Fitting a nanobody to an archaeal histidine triad protein

This site on an archaeal histidine triad (HIT) protein poses a mixed chemical problem. Oily side chains from helices, strands and loops lie among charged residues and backbone groups, so a binder must cover hydrocarbon without stranding a polar group that would rather stay in water.

The target sequence: MEDCVFCKIIKNKIPAIKVYEDDEVLAILDVRPATKHGGHTLVMPKEHFELITDLPDDLLKKLSLVIKKISKALLKFGNGLNILQNNKKYAGQVIPHVHFHLIPRFENDNVKVEKWVVNEYREGEIEKTASKIKSLLK

The starting nanobody, numbered sequentially rather than by an antibody scheme: EVQLVESGGGLVQPGGSLRLSCAASDYISSFDNIGWYRQAPGKGREFVAAILTGGVKQYADSVKGRFTISRDNSKNTVYLQMNSLRAEDTAVYYCAAGRGYADYLAYWGQGTQVTVSS

All structures and outcomes here were computed, and none was confirmed by experiment. Each round made a few swaps in the parent, meaning the best design so far.

At the start, the binder's CDR3 loop set Y101 among target V5, F6, I9, I28, D30, V31 and L42, while binder Y104 and L105 met target I14. CDR2 covered target P15 to I17, and D32 in CDR1 formed a salt bridge with target R32.

Round 1 tried D32T/L52F/L105I, and the target was predicted to find this a far looser partner. Binder T32 still touched target V31 and R32, but a neutral threonine could not keep the salt bridge. Binder F52 reached target V31 as binder T53 and Y104 lost it, and I105 stayed on target I14. The missing charge pair was a plausible cause, though not an isolated one.

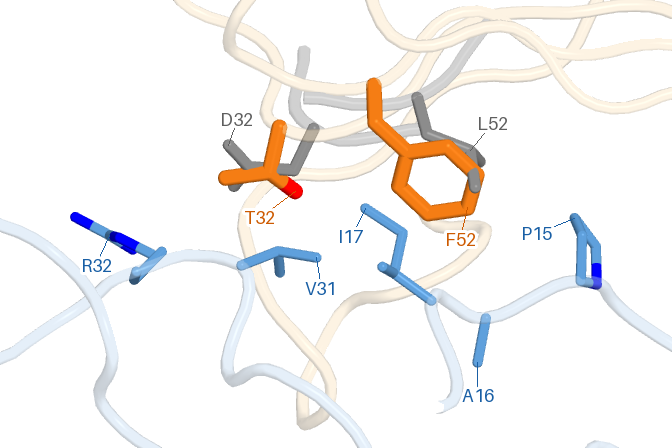
L52F and D32T beside target P15, A16, I17, V31 and R32, with old side chains gray, new ones orange and target residues blue. Throughout, dashed lines are the polar contacts of just the one model drawn; the discussion ignores those that don't recur across predictions.

For Q58D/L105I in round 2, predicted affinity was severely compromised. No reliable binding pose emerged. In the parent, Q58 of CDR2 had rested on target P15 and hydrogen-bonded to the backbone of target A16. Aspartate is shorter and charged, and may have suited neither role.

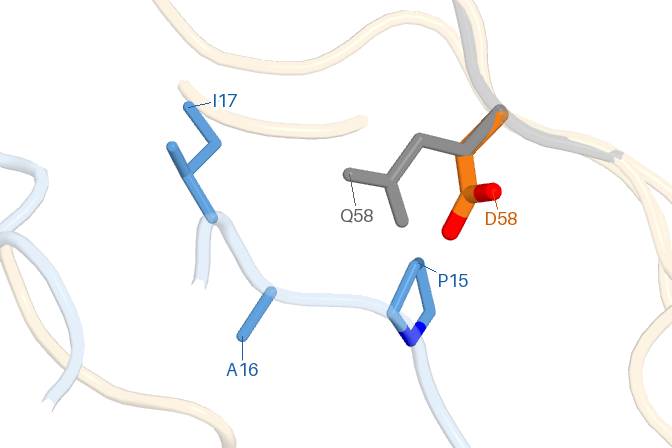
Q58D laid onto the parent's pose, near target P15, A16 and I17.

Under the N33D/R99Y/Y101D variant of round 3, the modelled interaction was strongly disfavoured. The model could not place this binder with confidence. Binder Y101 had filled the hydrophobic pocket and bonded to the backbone of target L29. Aspartate there would bring a charge among oily residues and near target D30, making it the likeliest of the three suspects.

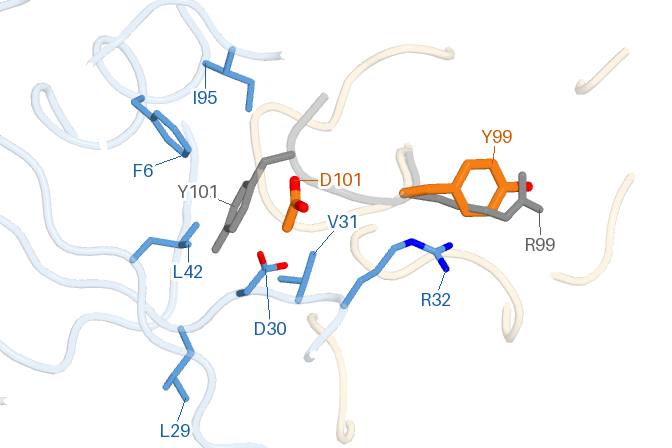
Y101D and R99Y laid onto the parent's pose, near target F6, L29, D30, V31, R32, L42 and I95.

With N33L/Q58K/Y101W engineered in for round 4, the target was expected to gain a tighter partner. Binder W101 kept the tyrosine's packing, extended to target I95, and hydrogen-bonded to target D30 instead of L29. In CDR1, L33 settled on target P15, which asparagine had only grazed. Binder K58 stayed on P15 without the bond to target A16, and framework Y37 traded packing on target I14 for a bond to the backbone of target K13. Wider nonpolar coverage probably helped, and all three swaps entered the parent.

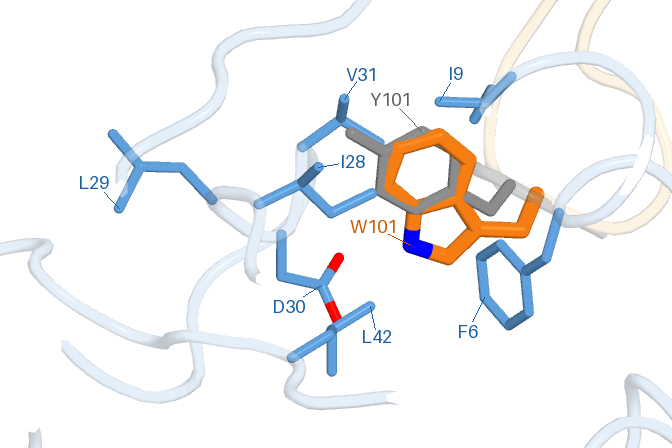
Y101W among target F6, I9, I28, L29, D30, V31 and L42.

Round 5 introduced I28V/W101Y/Y104E, and its predicted affinity was compromised. Binder position 28 had no steady contact before or after. Tyrosine at binder 101 recovered the bond to target L29 but gave up target D30 and I95. Binder E104 kept only target I14, losing V5 and V31, and a carboxylate seemed a poor cover for that greasy surface.

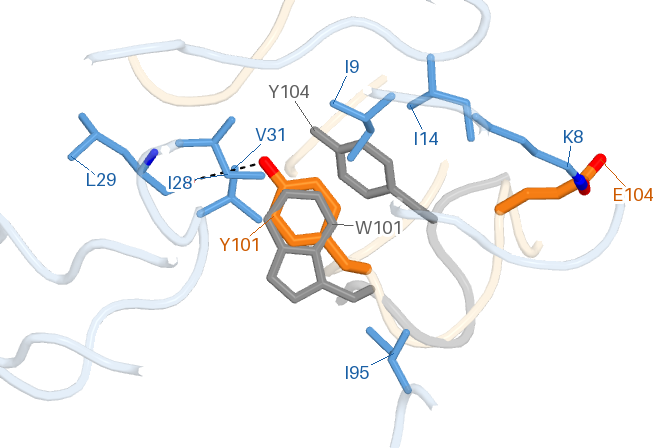
W101Y and Y104E near target K8, I9, I14, I28, L29, V31 and I95.

Under S30D/W101K/Y104F in round 6, binding was predicted to be heavily disfavoured. There was no trustworthy pose to inspect. Binder S30 had only brushed target R32, and phenylalanine preserved the ring at binder 104. Suspicion therefore fell on K101, which offered a flexible, charged chain to a pocket that had held a broad ring.

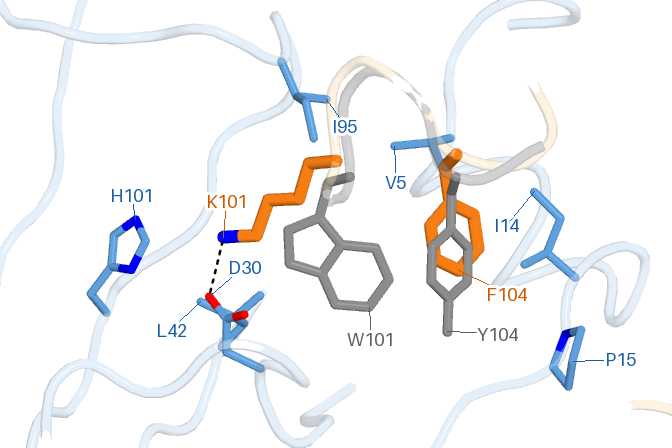
W101K and Y104F laid onto the parent's pose, near target V5, I14, P15, D30, L42, I95 and H101.

When round 7 installed G100Q/W101V/Y104M, the target was expected to find a much looser partner. Again the pose was uncertain. Valine is hydrophobic but has little of tryptophan's reach, so it probably left the pocket underfilled. Replacing binder G100, which lay lightly against target V31 and R32, could also have strained CDR3.

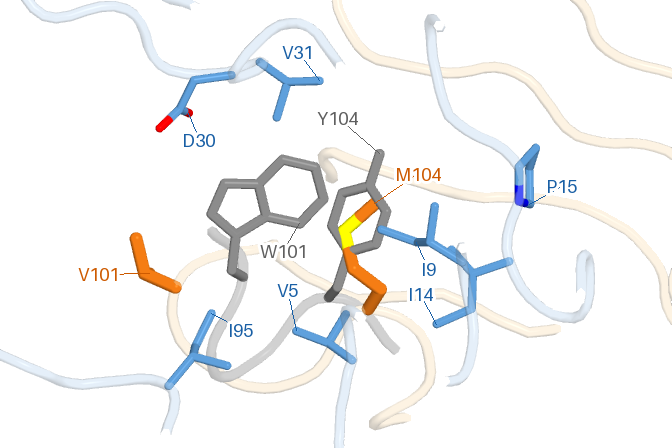
W101V and Y104M laid onto the parent's pose, near target V5, I9, I14, P15, D30, V31 and I95.

The predicted affinity of V56N/W101F, in round 8, fell sharply. Binder F101 retained most of the pocket contacts but lost target I95 and, having no polar group on its ring, the hydrogen bond to target D30. In CDR2, N56 still touched target I17, now with an amide in place of hydrocarbon. Either change could have been costly.

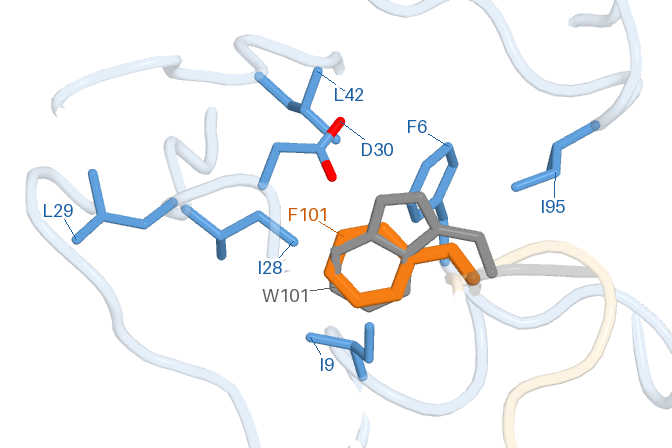
W101F among target F6, I9, I28, L29, D30, L42 and I95.

Under round 9's W101Y/Y104E, the computed interaction was disfavoured. Binder Y101 again exchanged target D30 and I95 for the L29 backbone bond, while E104 held target V5 and I14 but lost V31. This repeated round 5 without the binder's I28V, showing that these two swaps together were enough for a predicted loss.

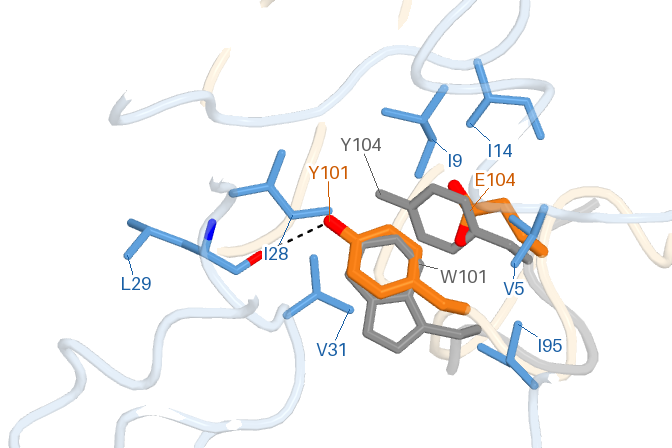
W101Y and Y104E near target V5, I9, I14, I28, L29, V31 and I95.

Round 10 brought in L33V/A50L, and the model made this a far looser partner for the target. The shorter binder V33 no longer reached target P15. Binder L50 in CDR2 moved onto that proline, but binder L52 lost both P15 and A16 of the target. The enlarged side chain may have crowded its neighbour, so a new contact came at the expense of established ones.

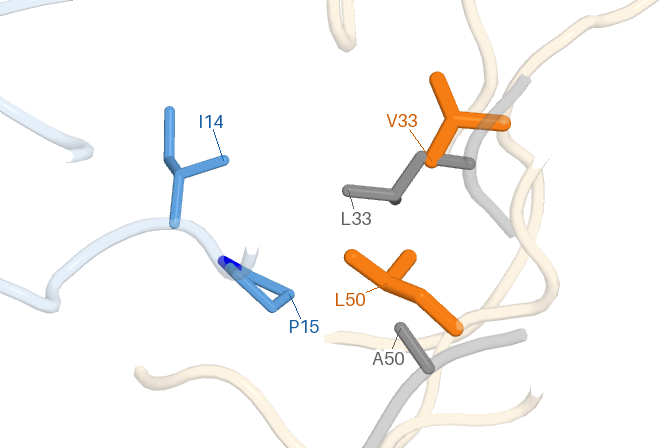
L33V and A50L beside target I14 and P15.

For G100A/A102S in round 11, affinity was computed to be compromised. Before and after, binder position 100 only skimmed target V31 and R32, and position 102 only skimmed target V94 and I95. The contacts did not explain the decline.

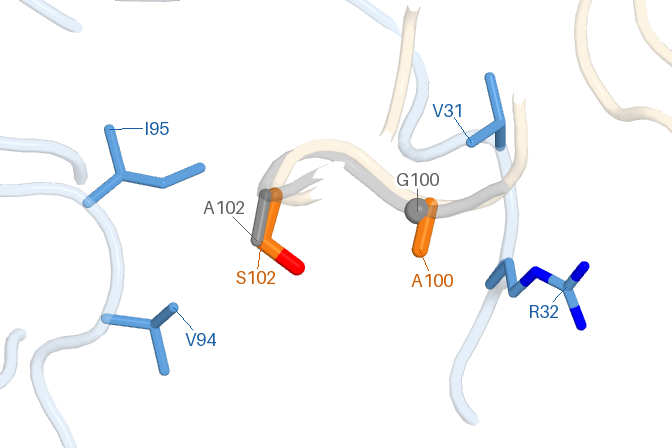
G100A and A102S near target V31, R32, V94 and I95.

Under A102V/Y104V/L105I in round 12, the predicted interaction was favoured. Binder V102 now packed against target V94 and I95, plausibly filling space that alanine had left open. Binder V104 kept only target I14, which I105 also touched. Binder W101 lost target V5, L42 and its bond to D30, while the backbone of binder S30 gained a bond to target R32. The variant became the parent, showing that a ring at 104 was dispensable in this setting.

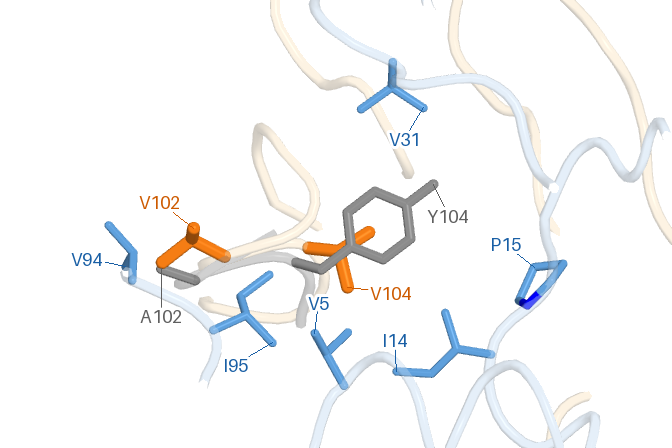
Y104V and A102V near target V5, I14, P15, V31, V94 and I95.

With V104I/I105L in round 13, the target was predicted to find a tighter partner. Both binder positions touched target I14 before and after, so the contacts offered no clear explanation. Isoleucine's extra carbon, or the return to leucine at 105, may have refined the fit. Both swaps were carried forward.

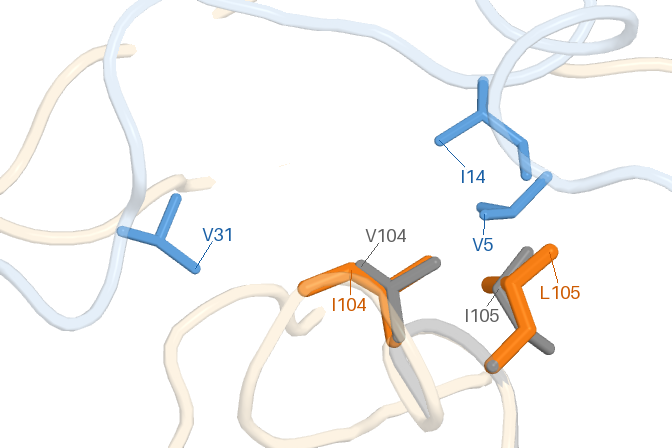
V104I and I105L near target V5, I14 and V31.

Round 14 tested K58R/W101L/I104F, whose predicted affinity dropped steeply. In this parent, W101 touched target F6, I9, A16, I28, D30 and V31 and bonded to the L29 backbone. Leucine reached only target F6 and I95. Binder R58 gained a bond to the backbone of target A16, and F104 added target V31, but these apparently could not make up for a largely vacated pocket.

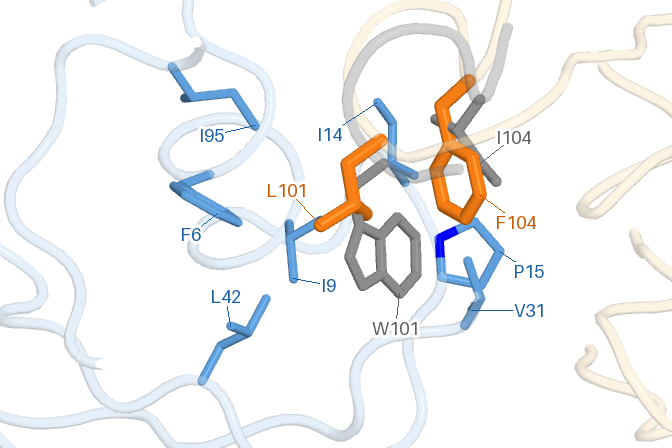
W101L and I104F near target F6, I9, I14, P15, V31, L42 and I95.

Under K58E/R99G in round 15, the modelled interaction was strongly disfavoured. No dependable pose was found. Glycine removed the repulsion between binder R99 and target R32, but also their packing, and may have loosened CDR3. Glutamate reversed the charge beside target P15. As in round 2, an acid at binder 58 accompanied a large loss, though neither round tested it alone.

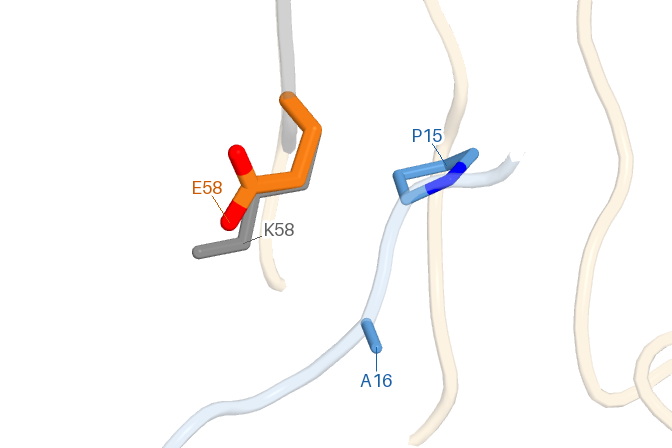
K58E laid onto the parent's pose, near target P15 and A16.

Engineering in L33G/L105T for round 16 was expected to give the target a looser partner. Binder G33 had no side chain to lay on target P15, and the smaller, more polar T105 scarcely met target I14. Binder Y37 also lost its bond to target K13. Thinner coverage of this loop was the likely cost.

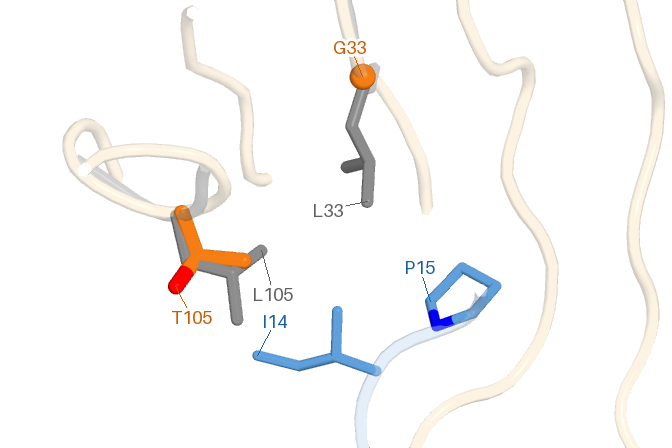
L33G and L105T beside target I14 and P15.

For round 17's D32E/A50V/R99K, predicted affinity was badly compromised. Binder E32 still touched target V31 and R32 but formed no salt bridge despite keeping its charge, perhaps because it was too long. Binder K99 bonded to target R32 through backbone, without arginine's packing. Binder V50 gained target P15 as binder L33 lost it, echoing the crowding suspected in round 10.

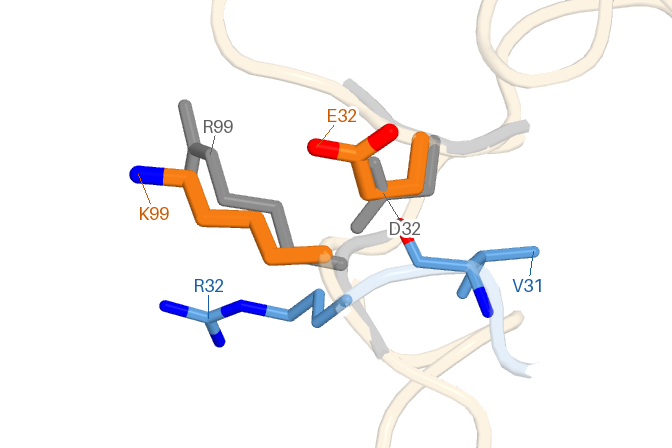
D32E and R99K beside target V31 and R32.

Under W101Y/I104L in round 18, binding was computed to be disfavoured. Binder Y101 kept the bond to target L29 and traded target A16 for L42, so its contacts alone explained little. Binder L104 hardly touched target I14, where isoleucine had packed, suggesting that branching mattered even between side chains of equal size.

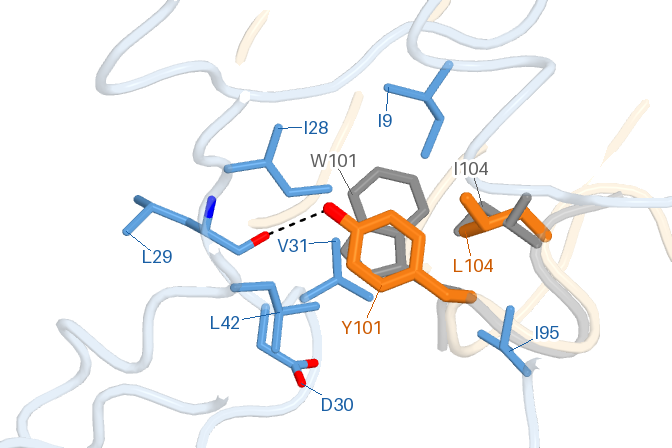
W101Y and I104L near target I9, I28, L29, D30, V31, L42 and I95.

The best design was the one from round 13, carrying N33L/Q58K/Y101W/A102V/Y104I relative to the start. It was predicted to bind far better than the starting nanobody, with a confidently modelled interface.

Its sequence: EVQLVESGGGLVQPGGSLRLSCAASDYISSFDLIGWYRQAPGKGREFVAAILTGGVKKYADSVKGRFTISRDNSKNTVYLQMNSLRAEDTAVYYCAAGRGWVDILAYWGQGTQVTVSS

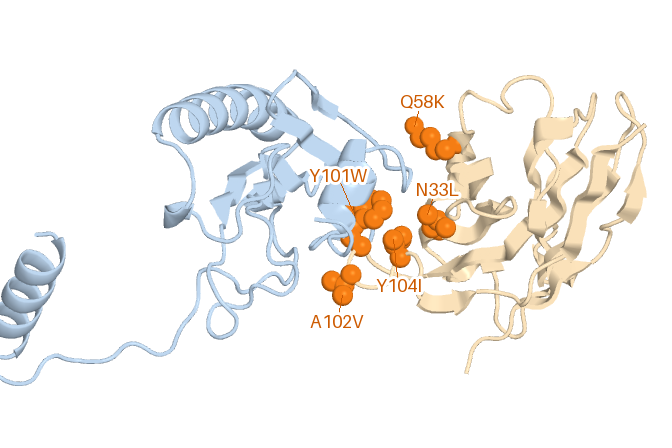
The final complex, with the target pale blue, the binder pale orange and side chains that differ from the start as orange spheres.

The predictions favoured a large aromatic side chain with a hydrogen-bond donor at binder 101, in the pocket around target F6, I9, I28 and V31. Every variant that replaced tryptophan there fared worse, though always alongside other swaps. Around this anchor they favoured fitted aliphatic groups: binder V102 on target V94 and I95, binder I104 and L105 on target I14, and binder L33 and L52 on target P15. At the polar edges, they favoured keeping binder D32 paired with target R32, binder R99 alongside it despite the like charge, and binder K58 against target P15.

The changes to avoid, as inferred from these combined swaps, were small or charged residues at binder 101, acids at 58 or 104, anything bulkier than alanine at 50, and shortening 33. Both replacements tried for binder D32 lost its salt bridge, so the modelled site appeared to ask for the right reach as well as the right charge.